Biochemist: The target is a probable nicotinate-nucleotide adenylyltransferase from Prevotellaceae: MKPSSTPPQTHHIGIFGGSFNPVHLGHIALAKQLLEQTYLEEIWFVVSPLNPFKKEACDLLDNEKRLELTRLSLENEPGLIVSDFEFHLPKPSYTYRTLCELSATYPDKDFTLIMGADNWLSFAHWDHHEDILCRYPIMVYPRPHHIVDPATLPPHVTLTNTPLYPFNSTDIRHCIRQGMPIRSMVKPEIEAKVVDYYRQLFQQQGQ

The starting binder is a nanobody, numbered sequentially along its chain: QVQLVESGGGLVQPGRSLRLSCAASGYTIELAYLAWYRQAPGKQRELVASIVLGGRINYADSVKGRFTISRDNGKNTVYLQMNSLKPEDTAVYYCNVKRGKYWGQGTQVTVSS

Computed backbone of the complex, before any changes:
């Protein structure tokens, strides 16, 4: 029997949403820094489903393949969890709905939204952004060319002290189109699969 | 290297107050889980109070209304204000930064008439 003088612990979870097309070493390094530097105990990589109404979706890898690559990348990373939660929500899914459904599903957890400085600078255009600010702490990580002045931040929004990571998924996909190596851009465990999956995707589009 | 230094303990009479301080170096506390634990002789270490960014604060039932956890980010220091002290509060008090990970050496609080 654990001591009754220990209060029930609220489990603090960071929500790191994205397409992860594919997940890369920058995503993982950032999340590991956030686990070390903050009160977050886990970070959930919430993979965004394919939106069939978007034109840019032509080089977006299938949902299950993006989930698989993310799962494999996090396999030996304590506290980093892949989630398909958004796959099971009505489409199109927006961040506020995802957060509401997460809170309803996991009432014993407190969720913190993680976003890049680029997303923060456009946050006022997000659906229900004021409701998000009211209910959820937000951690903003720095991004190149997207300056956030800490003095302008509302309560419960914090700029993290994490390095700038020079990785992005677009560069990875570009390298694969050009036959260039992607070593050191993704986890070694998924490198061959990433190359194979995106080559297949690009071949299908050439038909 | 992370270092946590507690101070402010001592011997006091019941009903009096003490203020504990925990100064951190090598780790920035602003975004961290911050807590005070205590361990009485013959007992397991127990949570007294915790705080995270955004003012989410938890207190053990035995100290609610009497103890207040706070922090000063500029001094990189976490505090425990202990009012209306009781003999049952006698313990070594430990500062914890980053839930369960970084601990101070402890400071003795003794409440005795």
């Amino acid at each position: 029997m654990k001591p009754s003088s220990t209060p029930p612990q609220t489990h603090h979870i960071g929500i790191f949403g994205g397409s992860f097309n594919p997940v890369h070493l920058g995503h993982i390094a950032l999340a590991k820094q956030l686990l070390e530097q903050t009160y977050l105990e886990e970070i959930w990589f919430v993979v965004s489903p394919l939106n069939p109404f978007k034109k840019e979706a032509c080089d977006l890898l299938d949902n299950e393949k993006r989930l698989e690559l993310t799962r494999l990348s996090l396999e030996n990373e304590p506290g980093l969890i892949v989630s398909d939660f958004e796959f099971h929500l009505p489409k199109p899914s927006y961040t506020y709905r995802t957060l509401c459904e997460l809170s309803a599903t996991y009432p014993d957890k407190d969720f913190t939204l993680i976003m890049g400085a680029d997303n923060w600078l456009s946050f006022a255009h997000w659906d229900h952004h004021e409701d998000i600010l009211c209910r959820y702490p937000i951690m903003v990580y720095p991004r190149p060319h997207h300056i956030v002045d800490p003095a302008t931040l509302p309560p419960h929004v914090t700029l993290t002290n994490t390095p700038l990571y020079p990785f992005n998924s677009t560069d990875i996909r570009h390298c694969i189109r050009q036959g260039m190596p992607i070593r050191s851009m993704v986890k070694p465990e998924i490198e061959a699969k990433v190359v194979d999956y995106y080559r297949q995707l690009f071949q299908q589009q050439g038909q | 290297q992370v270092q946590l230094v507690e101070s402010g303990g001592g011997l006091v009479q019941p009903g009096r107050s003490l203020r504990l301080s925990c100064a951190a170096s090598g780790y920035t506390i602003e975004l961290a889980y911050l807590a005070w634990y205590r361990q009485a002789p013959g007992k397991q270490r127990e949570l007294v109070a915790s705080i995270v960014l955004g003012g989410r604060i938890n207190y053990a039932d035995s100290v609610k209304g009497r103890f207040t956890i706070s922090r000063d980010n500029g001094k990189n220091t976490v505090y425990l204000q202990m009012n209306s002290l009781k003999p049952e509060d006698t313990a070594v008090y430990y500062c914890n930064v980053k839930r369960g990970k970084y601990w101070g050496q402890g400071t003795q609080v003794t409440v005795s008439s």

Structural biologist: Every structure and binding outcome here is a computed prediction, not a measurement.

Biochemist: The binder's Leu31, in CDR1, rests against the target's Thr38, Thr158 and Thr160 and forms a backbone-to-backbone hydrogen bond with Tyr39. Does L31Q raise predicted binding?

Structural biologist: It doesn't; it lowers it sharply, and no reliable complex emerges. In this particular sequence, leucine's nonpolar contact with the threonines may be hard to spare.

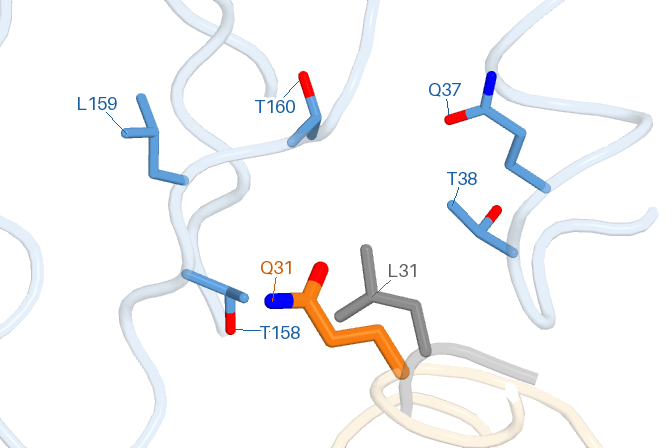
L31Q overlaid on the parent's pose near target Thr38, Thr158 and Thr160, with the old side chain gray, the new one orange and target residues blue. Only one of the repeated predictions is pictured each time, with dashes for its possible hydrogen bonds; the discussion ignores those that don't recur across predictions.

Biochemist: Arg99, in CDR3, hydrogen-bonds to the target's Gln9 and the Thr10 backbone, and forms a salt bridge with Glu41. What is the net effect of R99S?

Structural biologist: A predicted loss, with the binding mode left uncertain. Serine is probably too short to reach those loop residues.

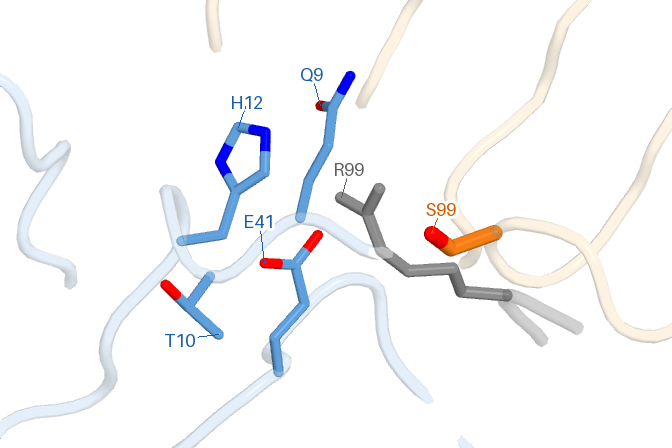
R99S with target Gln9, Thr10, His12 and Glu41.

Biochemist: Back at Leu31 and its threonine neighbours on the target, is L31Y predicted to improve on the parent sequence?

Structural biologist: No, it is a large step backward, with no dependable pose. A rigid aromatic ring may be too bulky for that spot.

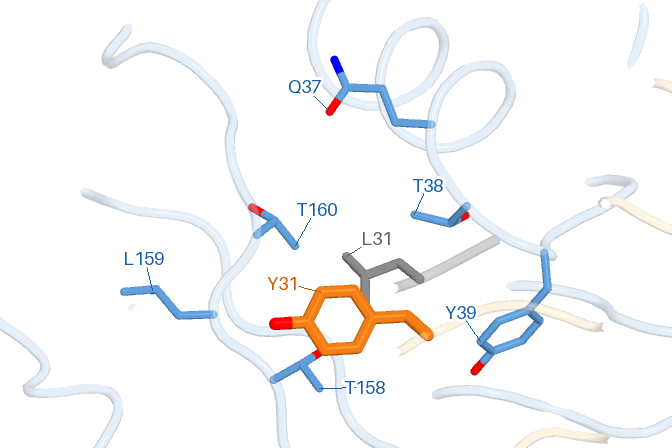
L31Y with target Thr38, Tyr39, Thr158 and Thr160.

Biochemist: Asn58, in CDR2, has no lasting contact with the target. How would binding shift with N58K?

Structural biologist: It is predicted to strengthen, so this candidate becomes the parent sequence. Lys58 makes no consistent contact either, leaving the gain unexplained.

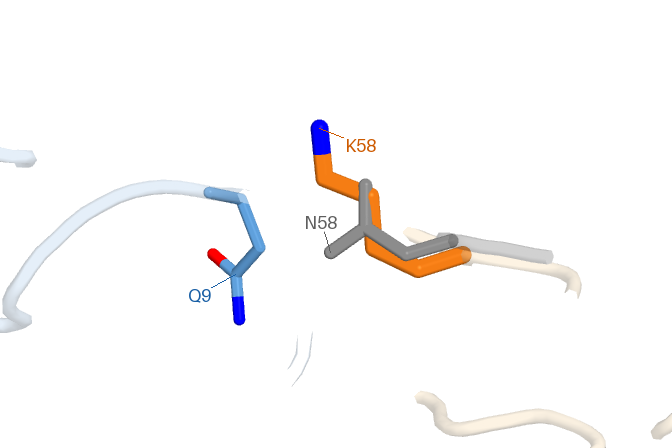
N58K with target Gln9.

Biochemist: Gly100, in CDR3, also lacks a stable partner on the target. Does G100S raise binding?

Structural biologist: No, predicted binding falls steeply and the placement becomes unreliable. Contacts don't account for that, but glycine permits backbone angles that other residues disfavor, and this loop may need them.

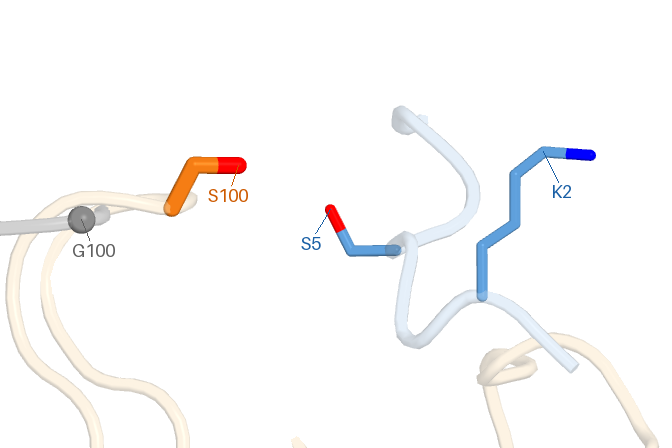
G100S with target Lys2 and Ser5.

Biochemist: Tyr27, in CDR1, lies against Glu36 and Gln37 on a target helix and hydrogen-bonds to the Glu36 backbone. What is the net effect of Y27R?

Structural biologist: A loss in predicted binding. Arginine keeps the backbone hydrogen bond and adds a salt bridge to Glu36, but the ring's packing is gone. An exposed charge pair, competing with water, probably cannot make up for it.

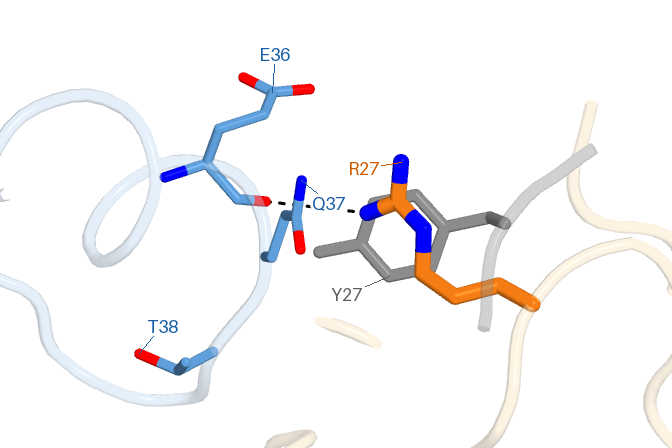
Y27R with target Glu36, Gln37 and Thr38.

Biochemist: Is Y27N, which puts a small amide in place of that same ring, an improvement?

Structural biologist: No, it is predicted to be much worse, and the nanobody finds no convincing position. Asparagine likely lacks both the reach for the hydrogen bond and the surface to cover the helix.

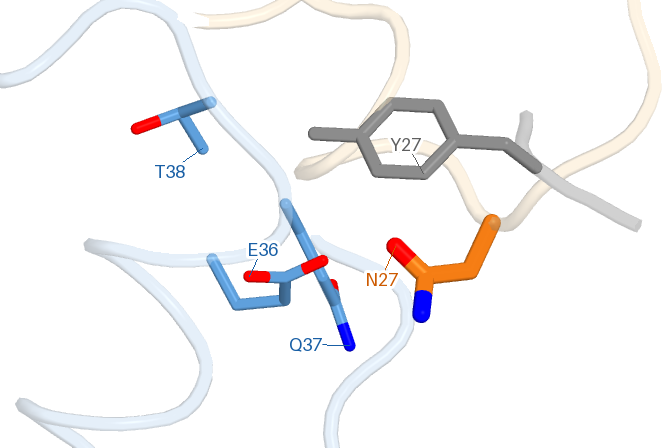
Y27N overlaid on the parent's pose beside target Glu36, Gln37 and Thr38.

Biochemist: The binder's Tyr33, in CDR1, packs against the target's Tyr39. How would binding shift with Y33Q?

Structural biologist: It would likely weaken greatly, and the model gives no trustworthy complex. A flexible amide seems a poor replacement for contact between aromatic rings.

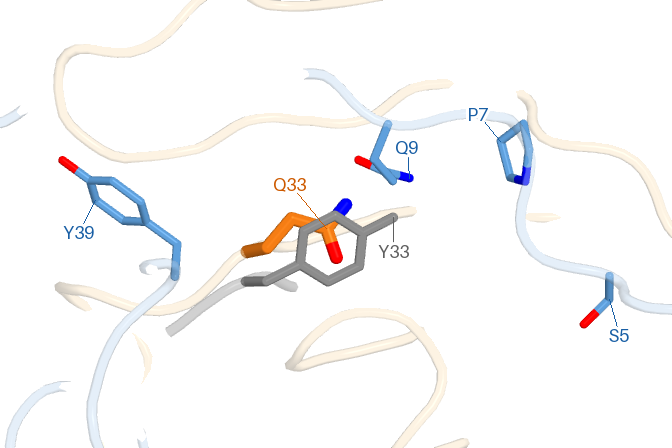
Y33Q with target Pro7, Gln9 and Tyr39.

Biochemist: In the current parent sequence, Arg99 packs against the target's Glu41 and pairs with its charge. Does R99Q raise binding?

Structural biologist: It does in the prediction, and we carry it forward alongside N58K. Gln99 still lies against Glu41 and now hydrogen-bonds to the target's Tyr39 backbone. The pose shifts, and the binder's framework Leu47 leaves target Pro7. The salt bridge thus appears dispensable, given a side chain that, unlike serine, is long enough to pack and reach the backbone.

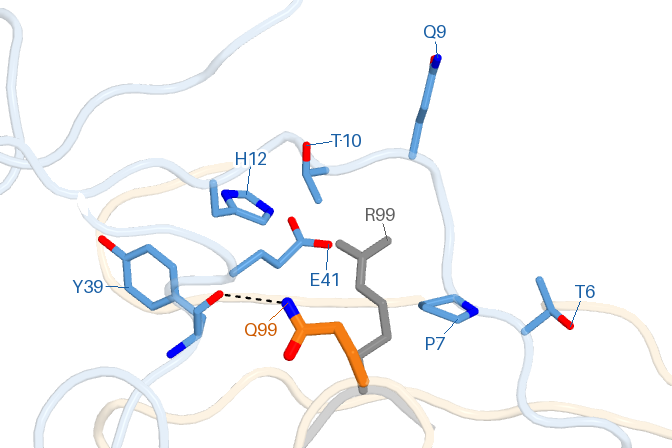
R99Q with target Pro7, Gln9, Tyr39 and Glu41.

Biochemist: Ala32, in CDR1, only grazes the target's Gln37, Thr38 and Tyr39. What is the net effect of A32S?

Structural biologist: Essentially none is predicted, so alanine stays. Serine brushes the same residues, and its hydroxyl apparently finds nothing useful to do.

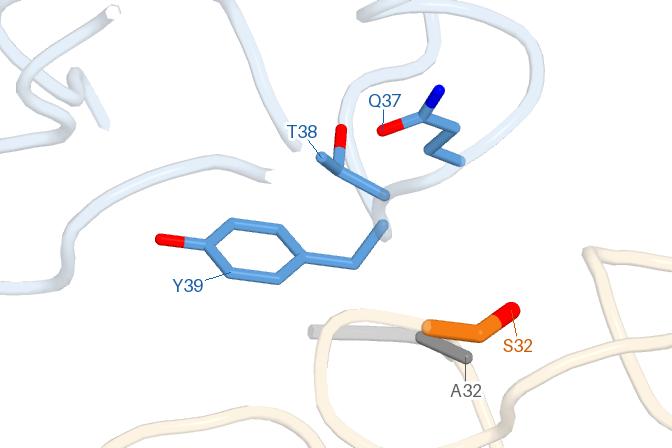
A32S with target Gln37, Thr38 and Tyr39.

Biochemist: Returning to Tyr33 and its contact with target Tyr39, is Y33I an improvement?

Structural biologist: No, a major setback in predicted binding, without a well-defined pose. Since glutamine also fares badly, the position probably needs a broad, flat ring; being hydrophobic seems insufficient.

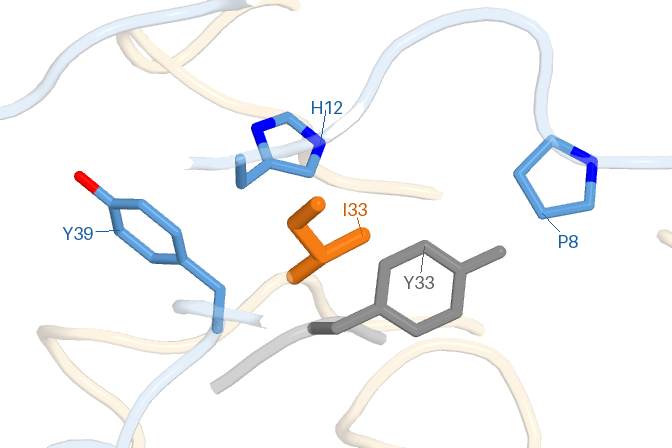
Y33I with target Pro8, His12 and Tyr39.

Biochemist: Leu31 still touches the target's Thr38, Thr158 and Thr160, and still has its backbone bond to Tyr39. How would binding shift with L31Q in the present parent sequence?

Structural biologist: It is predicted to strengthen, and the substitution is kept. Gln31 gives up Thr160 but retains the other contacts and adds a hydrogen bond to the backbone of Leu159, in a target strand. The same substitution was very damaging before N58K/R99Q was present. Perhaps the shifted pose lets the amide reach that strand, though neither earlier substitution is tested alone with it.

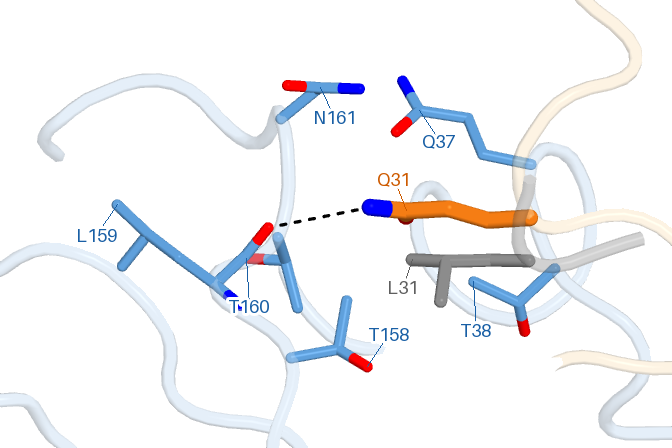
L31Q with target Thr38, Thr158, Leu159 and Thr160.

Biochemist: Lys98, in CDR3, hydrogen-bonds to the backbones of the target's Leu35, Thr38 and Leu40. Does K98M raise binding?

Structural biologist: It doesn't; predicted binding drops heavily and no credible pose remains. Lysine's ammonium group probably caps the carbonyls exposed where the target helix ends. Methionine is similar in length but cannot donate those hydrogen bonds.

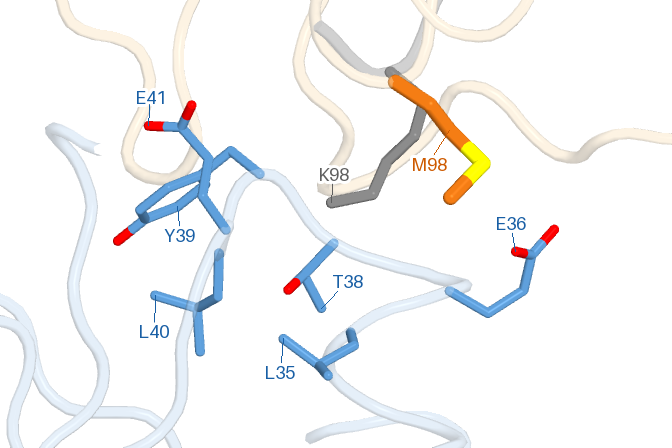
K98M overlaid on the parent's pose near target Leu35, Thr38 and Leu40.

Biochemist: Val52, in CDR2, sits against the target's His12 and Tyr39. What is the net effect of V52I?

Structural biologist: A predicted gain, making this the new parent sequence. Ile52 keeps Tyr39 but loses His12, and the binder's Trp103 no longer touches target Pro3. The extra carbon may fit Tyr39 more snugly, but the contacts alone don't show why it helps.

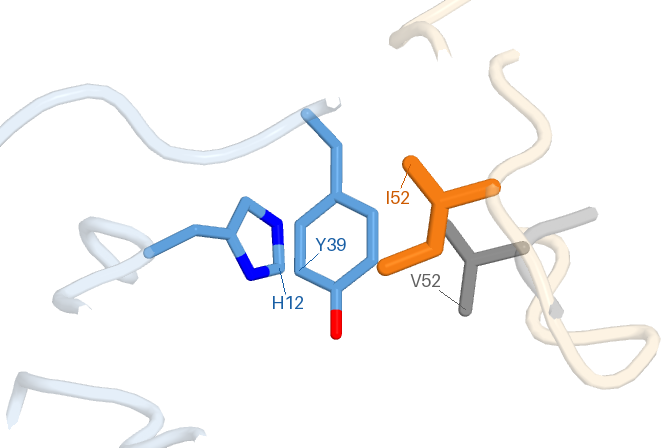
V52I with target His12 and Tyr39.

Biochemist: Tyr27 now packs against the target's Glu36 and keeps its hydrogen bond to that backbone. Is Y27K an improvement?

Structural biologist: No, it is predicted to bind far less well, and its placement is unresolved. As with arginine, a positive charge near Glu36 seems unable to replace the ring.

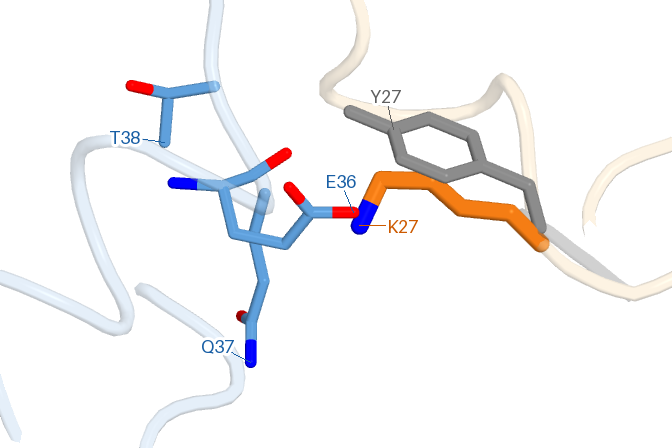
Y27K overlaid on the parent's pose beside target Glu36, Gln37 and Thr38.

Biochemist: Which candidate is best overall?

Structural biologist: The one carrying L31Q/V52I/N58K/R99Q. It is predicted to bind far better than the starting nanobody, with a confidently modelled interface.

Its sequence is: QVQLVESGGGLVQPGRSLRLSCAASGYTIEQAYLAWYRQAPGKQRELVASIILGGRIKYADSVKGRFTISRDNGKNTVYLQMNSLKPEDTAVYYCNVKQGKYWGQGTQVTVSS

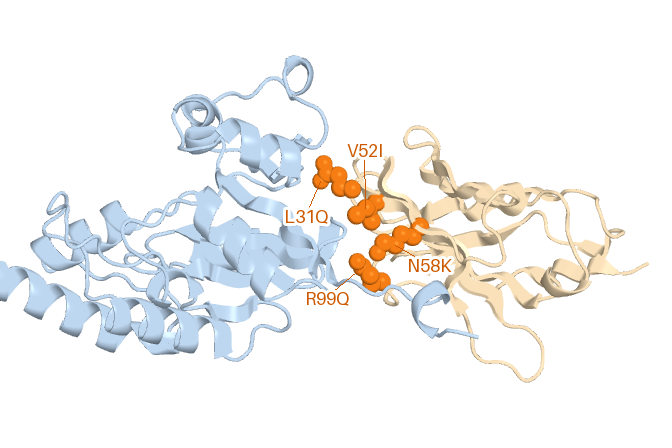
The final complex, with the target pale blue, the binder pale orange and the side chains that differ from the start as orange spheres.

Biochemist: What does this target want from a binder?

Structural biologist: The predictions favor gripping the target from Leu35 to Glu41, where a helix gives way to a loop, largely through its backbone. They favor lysine at binder position 98 for the exposed carbonyls, and tyrosine at 27 to cover Glu36 and bond to its backbone. Glutamines suit 99 and 31, reaching the backbones of target Tyr39 and Leu159, though Gln31 helps only in the later background.

The ring of target Tyr39 favors aromatic and hydrophobic neighbours, namely the binder's Tyr33, Ile52 and Leu53. The binder's Arg56 also hydrogen-bonds to Tyr39 and touches target Pro137, while its Lys101 and Tyr102 engage Glu36. Leu53, Arg56, Lys101 and Tyr102 are never varied, so their importance is untested. Glycine at 100 and lysine at 58 are preferred without steady contacts, and position 32 accepts alanine or serine.

The predictions argue against giving up the rings at 27 and 33, placing a ring at 31, shortening 99 to serine, adding a side chain at 100, or removing the hydrogen-bond donor at 98. At both 27 and 99, they prefer a neutral side chain that packs and bonds to the backbone over an arginine that forms a salt bridge.